The target is a DUF493 domain-containing protein from Marinilabiliales.

Target sequence: MASQEYDKLLEKLGENKHWPLLYMFKFIAPNEDGKVKQVVSLLPKNGQISYKHTKNLKFVSITCKVKMPSAQSIVDVSSEINKIKGIIAL

Starting minibinder: QSEEEAVFEGGKMIPSSLRSKIYEFIKAGGNKKAERLKSLSLEEVVKELKQWPADDVEDLVMSYLEWEDENQ

Structure prediction before any mutation:
């Protein structure tokens, strides 16, 4: 994914002066080959996770609401998960 | 009242690799909430989608993926 988009996110989050910040991550994964489990394994363990799927069951949306300690920690989570092939980081 | 704590909504970034595909999906009338965006340019659509609730952006992308899969 484009590093410029993460730089803009980091800049926007850096304007926030109150930490930890309750943040909502969203990823879309193919419903195959343990992709959903891979995503979840890289999310903060204390996050509140919910799932949605397409009607044809081929894609799963993973939402994680969690207090994050810093802007860089948010970017680090997103960028690491985005390395998984086929994952769409929203 | 409650423990209402504002959530910073991530989950609104449409990856650059998908933007033109989502744009064409919108133009084809693929999403009801996006009907008003059909007259806009790609850049304008992307800008408008940044103002949407994260759940609506998610639904748009999910419906596009389902449509794409069914038309392969």
């Amino acid at each position: 994914m484009a590093s410029q988009e993460y730089d803009k996110l980091l800049e926007k989050l850096g304007e926030n002066k109150h930490w930890p910040l309750l943040y909502m991550f969203k990823f879309i994964a193919p419903n195959e080959d343990g992709k959903v489990k891979q995503v979840v394994s890289l999310l903060p363990k204390n996050g509140q996770i919910s799932y949605k799927h397409t009607k044809n069951l081929k894609f799963v949306s993973i939402t994680c609401k969690v207090k994050m300690p810093s802007a860089q920690s948010i970017v680090d989570v997103s960028s690491e998960i985005n390395k998984i092939k086929g994952i769409i980081a929203l | 009242q409650s423990e209402e704590e504002a959530v910073f909504e991530g989950g609104k970034m449409i990856p650059s690799s998908l933007r033109s595909k989502i744009y064409e999906f919108i133009k084809a009338g693929g999403n009801k909430k996006a009907e008003r965006l059909k007259s806009l340019s790609l850049e304008e659509v992307v800008k408008e989608l940044k103002q949407w609730p994260a759940d609506d952006v998610e639904d748009l992308v999910m419906s596009y993926l389902e449509w794409e899969d069914e038309n392969q």

None of these binders has been made or tested; all structures and binding outcomes are computed predictions.

## Design 1

Problem: With Phe8 to Arg, Met13 to Ile, Arg19 to Lys and Leu65 to Asp, is the binder predicted to be stronger than the starting one?

Solution: No, far weaker. Phe8 packs against target Lys12, Leu13, Leu21 and Tyr23, with backbone hydrogen bonds to target Leu22 and Met24; arginine only grazes target Tyr23. Asp65 gains a salt bridge to target Lys58 but abandons hydrophobic target Ile28 and Ile88. Ile13 adds contacts, Lys19 loses a salt bridge to target Glu5, and the binder shifts. Lost hydrophobic packing is a plausible cause.

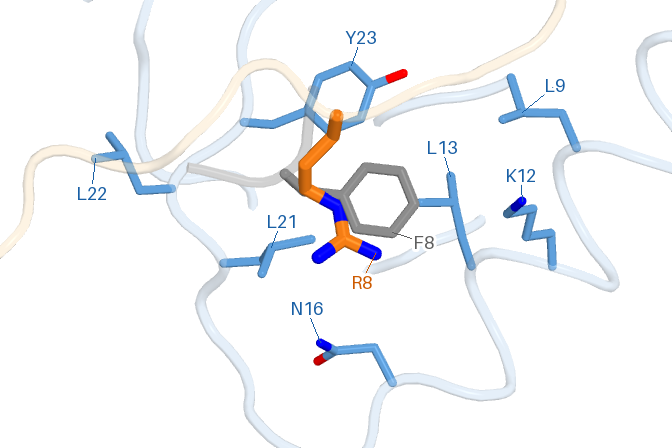
Phe8 to Arg, with the old side chain gray, the new one orange, and target residues including Leu21 and Tyr23 blue. Only one of the repeated predictions is pictured each time, with dashes for its possible hydrogen bonds; the text follows the consensus of the predictions, so the two can differ.

## Design 2

Problem: What is the predicted binding consequence of Val7 to Arg, Phe8 to Leu, Glu58 to Lys and Glu66 to Asp?

Solution: Decline. Arg7 and Leu8 only skim the target strand around Leu22. Glu58 forms salt bridges with target Lys26 and Lys52, whereas lysine puts a probably repulsive charge beside the latter. Asp66 keeps the hydrogen bonds to the target backbone.

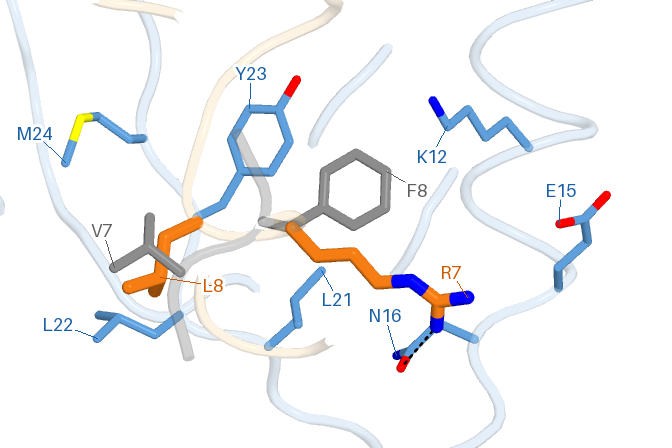
Phe8 to Leu and Val7 to Arg beside target Leu21 through Met24.

## Design 3

Problem: Do Pro15 to Asn, Glu58 to Leu, Leu65 to His and Glu66 to Tyr leave predicted affinity intact?

Solution: No, it drops sharply. The binder cannot be placed reliably, so its new contacts are unknown. Replacing the salt-bridging Glu58 and two nonpolar partners of target Ile88, Pro15 and Leu65, may be too much at once.

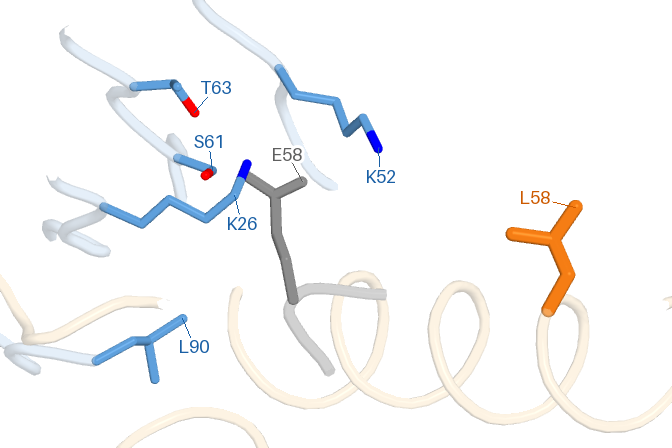
Glu58 to Leu, overlaid on the earlier pose near target Lys26 and Lys52.

## Design 4

Problem: Suppose Phe8 to Ile and Glu58 to Pro are introduced. What happens to binding?

Solution: It is predicted to weaken. Ile8 retains much of the packing but loses the backbone bond to target Leu22. Pro58 forfeits both salt bridges and a hydrogen bond to target Ser61, and proline generally suits helices poorly.

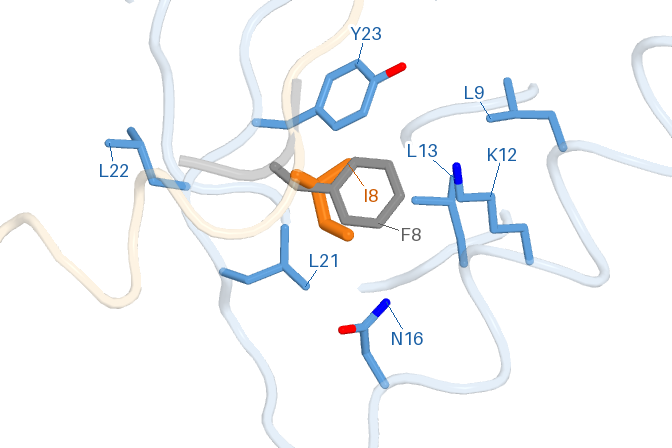
Phe8 to Ile near target Leu13, Leu21 and Tyr23.

## Design 5

Problem: If you try Gly11 to Ile, Ala54 to Trp, Glu58 to Trp and Asp69 to Gln, what do you anticipate?

Solution: A large predicted decline. Both tryptophans lie against target Lys26 and Leu90, but Glu58's salt bridges vanish, as does Asp69's to target Lys58. Added bulk seems a poor substitute for charge pairing here.

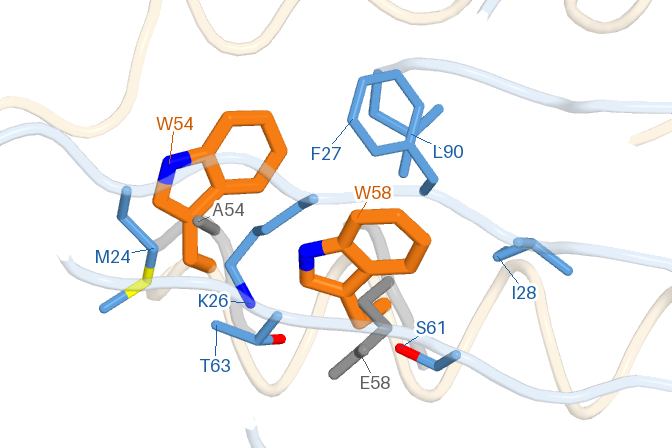
Glu58 to Trp and Ala54 to Trp near target Lys26, Ile28 and Leu90.

## Design 6

Problem: Where does Gly11 to Ile with Asp59 to Ile land relative to the running best?

Solution: On par in predicted binding, so the starting binder stays. Ile11 trades a backbone bond to target Leu90 for packing against target Leu9, while Ile59 drops the salt bridge to target Lys52. That bridge may be dispensable, or offset by new loop contacts.

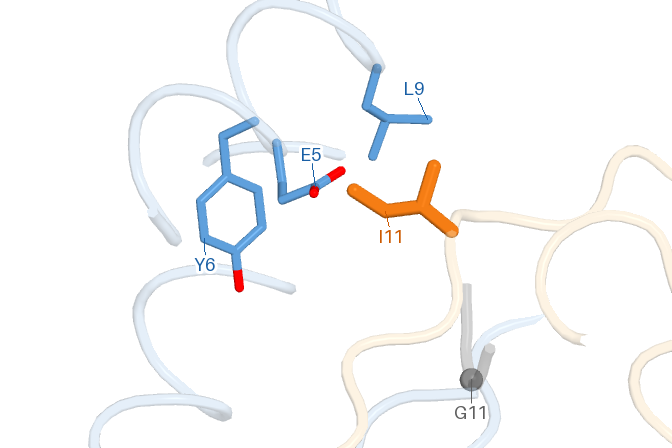
Gly11 to Ile near target Leu9, with the old binder overlaid on the new pose.

## Design 7

Problem: Is the variant with Met62 to Leu and Glu66 to Asp predicted to bind more strongly than the running best?

Solution: Yes, and it becomes the running best. Leu62 keeps target Ile28, Thr54 and Ser61 as neighbours and exchanges target His53 for Lys52. The shorter Asp66 still bonds to the backbone of target Lys55 and Asn56, adding another hydrogen bond to the latter. The helix may fit this patch better, though neither mutation is tested alone.

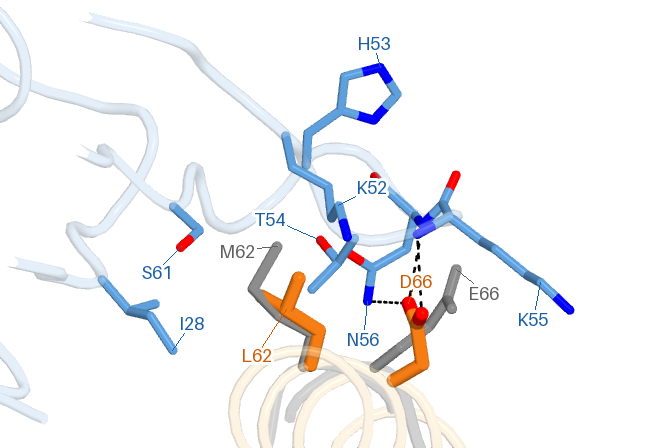
Met62 to Leu and Glu66 to Asp beside target Ile28 and Lys52 through Asn56.

## Design 8

Problem: Describe the predicted effect of Gly11 to Leu, Met13 to Tyr, Leu18 to Ile and Glu58 to Phe.

Solution: Decline. Phe58 rests against target Lys26, Phe27, Ile28 and Leu90 but cannot form salt bridges, and Ile18 scarcely reaches target Ile88. These losses apparently outweigh the backbone bonds from Leu11 and Tyr13 to target Leu90.

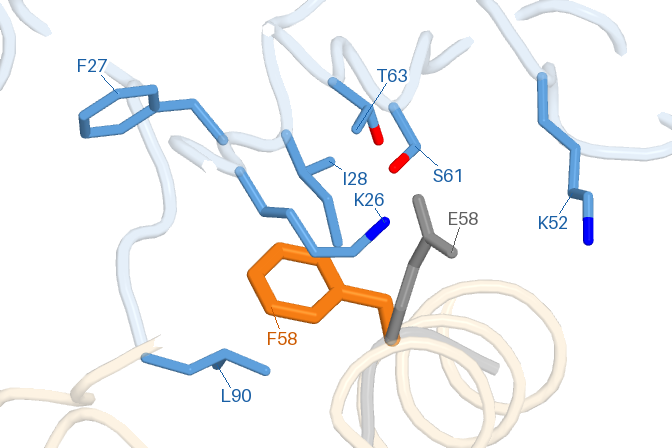
Glu58 to Phe near target Lys26, Phe27, Ile28 and Leu90.

## Design 9

Problem: Does modelled affinity stay intact with Glu58 to Trp and Asp69 to Thr?

Solution: No, it falls steeply. Trp58 finds nonpolar contacts and Thr69 keeps a hydrogen bond to target Asn56, but their salt bridges to target Lys26, Lys52 and Lys58 are gone. This lysine-rich surface appears to need acidic partners.

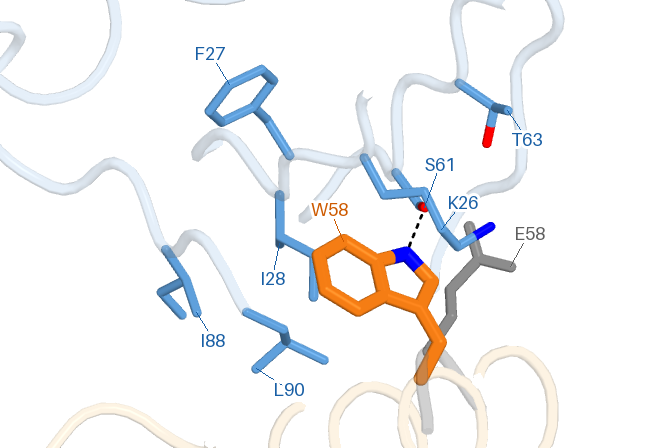
Glu58 to Trp near target Lys26, Ile28 and Leu90.

## Design 10

Problem: Suppose the binder receives Glu3 to Asn, Phe8 to His, Gly11 to Pro and Asp55 to Lys. What happens to binding?

Solution: It is predicted to improve, and all four mutations join the running best. His8 keeps a flat ring against target Leu21 and Tyr23, along with both backbone bonds. Pro11 meets target Leu9 and may stiffen the loop. Asn3 makes no lasting contact, while binder Lys55 loses a salt bridge to target Lys26 and sits near the like-charged target Lys52. The contacts do not fully explain the gain.

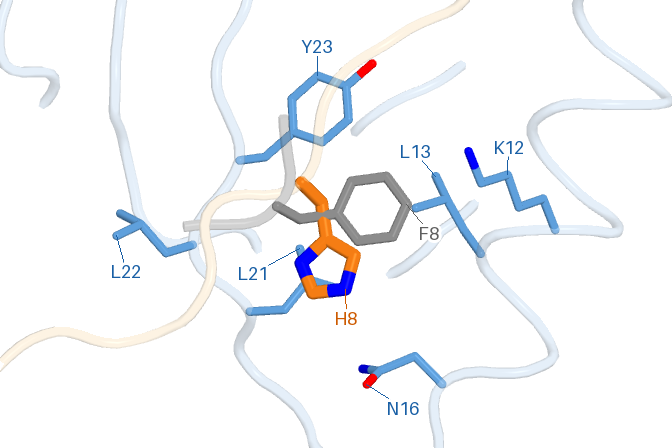
Phe8 to His beside target Leu21, Leu22 and Tyr23.

## Design 11

Problem: What outcome do you anticipate from the binder mutations Glu9 to Asn, Ala54 to Arg, Lys55 to Glu and Asp66 to Tyr?

Solution: A decline in predicted binding. Tyr66 loses the hydrogen bonds to the backbone of target Lys55 and Asn56, and Asn9 leaves target Met24. New hydrogen bonds from Arg54 and a salt bridge from Glu55 to target Lys52 seemingly fail to compensate.

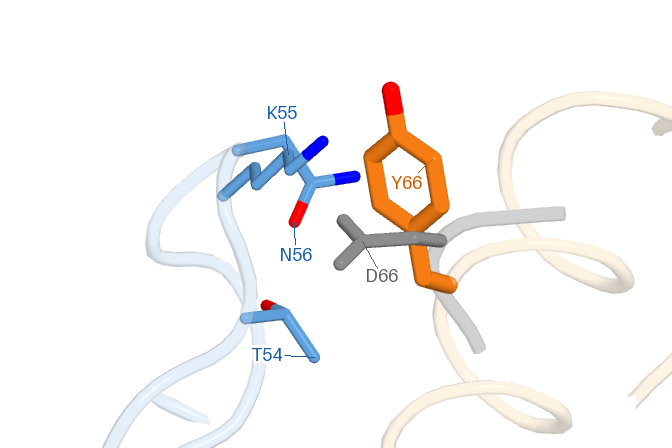
Asp66 to Tyr beside target Thr54, Lys55 and Asn56.

## Design 12

Problem: Where does a binder with Glu5 to Tyr, Glu9 to Phe, Gly10 to Leu and Asp66 to Trp land relative to the running best?

Solution: Far below it in predicted binding. Tyr5 loses the salt bridge to target Lys67, Leu10 loses a hydrogen bond to target Tyr23, and Trp66 touches the target loop without bonding to its backbone. Phe9 still meets target Met24. The missing polar contacts probably matter.

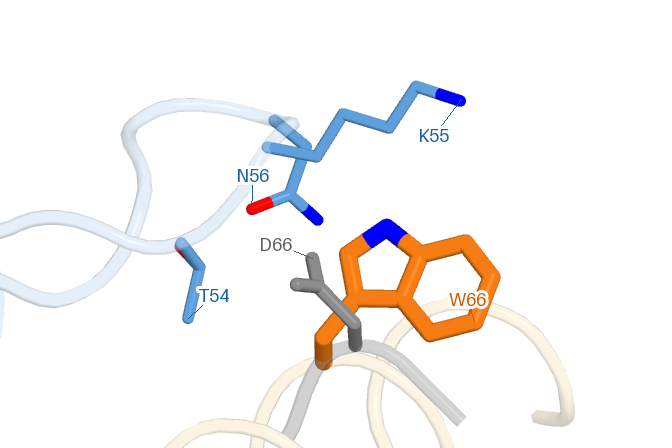
Asp66 to Trp beside target Thr54, Lys55 and Asn56.

## Design 13

Problem: Do Glu9 to Gln and Lys50 to Gln give a stronger predicted binder than the running best?

Solution: No, weaker. Gln9 preserves the contact with target Met24, but Gln50 loses a salt bridge to target Glu5. That loss is a likely explanation, although Gln9 could contribute.

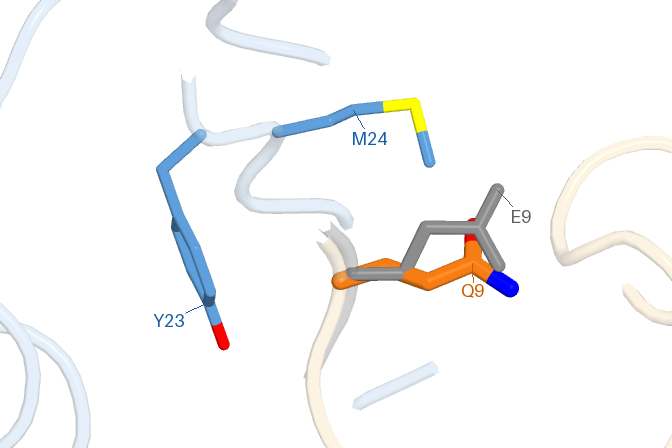
Glu9 to Gln near target Tyr23 and Met24.

## Design 14

Problem: What is the predicted binding consequence of Glu24 to Asp and Ser63 to Ala?

Solution: None. Neither helix position holds a contact with the target before or after, which fits a roughly equal result. The running best is unchanged.

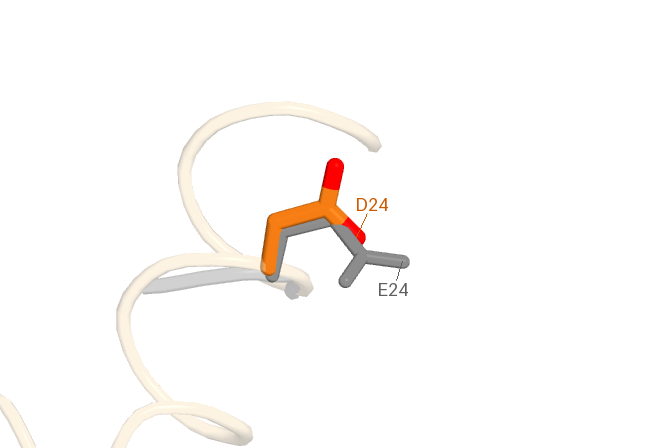
Glu24 to Asp, with no target residue close enough to show.

## Design 15

Problem: Do Val57 to Thr, Glu58 to Tyr, Asp59 to Pro and Asp66 to Tyr leave computed affinity intact?

Solution: No, it drops greatly. No dependable bound structure emerges. The helix loses three acids that engage the target and a valine that touches target Leu90, and proline may also distort it.

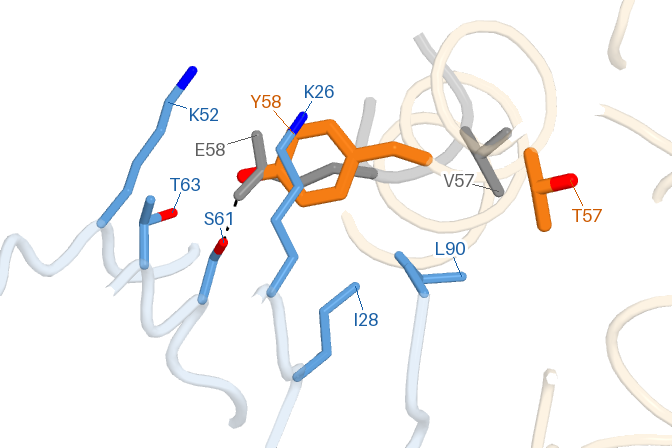
Glu58 to Tyr and Val57 to Thr near target Lys26, Ser61 and Leu90.

## Design 16

Problem: Suppose Pro11 to Phe and Lys55 to Glu are introduced into the binder. How does binding respond?

Solution: It is expected to weaken. Phe11 leaves target Leu9 and only brushes target Leu90. Glu55 removes the like-charge pairing but forms no salt bridge here. Binder Glu5 also loses target Leu22 and Lys67, suggesting an unfavorable loop rearrangement.

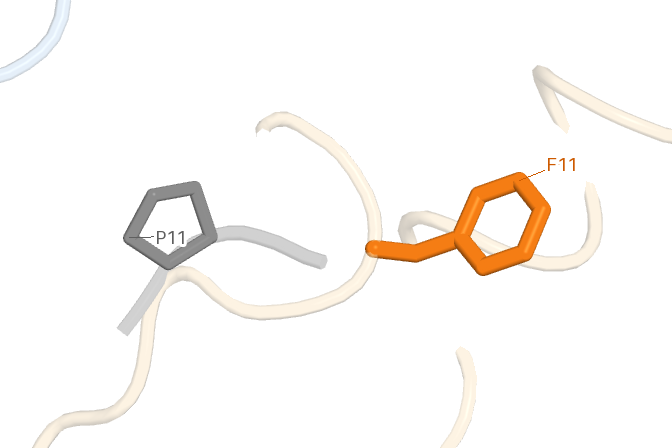
Pro11 to Phe, with the old binder overlaid on the new pose and no target residue within range.

## What the predictions favor

The overall best is Design 10, carrying Glu3 to Asn, Phe8 to His, Gly11 to Pro, Asp55 to Lys, Met62 to Leu and Glu66 to Asp.

Final sequence: QSNEEAVHEGPKMIPSSLRSKIYEFIKAGGNKKAERLKSLSLEEVVKELKQWPAKDVEDLVLSYLDWEDENQ

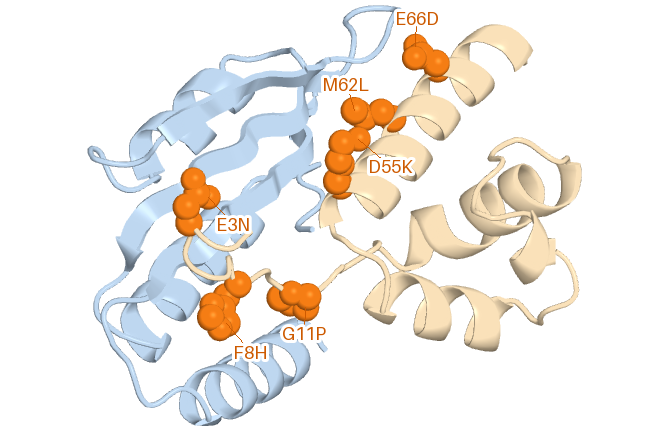
The final complex, with the target pale blue, the binder pale orange and mutated side chains as orange spheres.

In the binder's loop, the predictions favor a flat ring, His or Phe, at position 8, with backbone bonds to target Leu22 and Met24. The best design surrounds it with Val7, Gly10 and Pro11, and pairs binder Glu5 with target Lys67 and binder Lys50 with target Glu5.

Along the binder's last helix, they favor nonpolar Val61, Leu62 and Leu65 over target Ile28 and Phe59, flanked by acids: Glu58 for target Lys26 and Ser61, Asp66 for the backbone of target Lys55 and Asn56, and Asp69 for target Lys58.

They disfavor replacing binder Glu58 or Asp69, making position 65 polar, or putting an aromatic at position 66. Every design doing so fares worse, though always with other mutations present, so these are trends rather than isolated effects.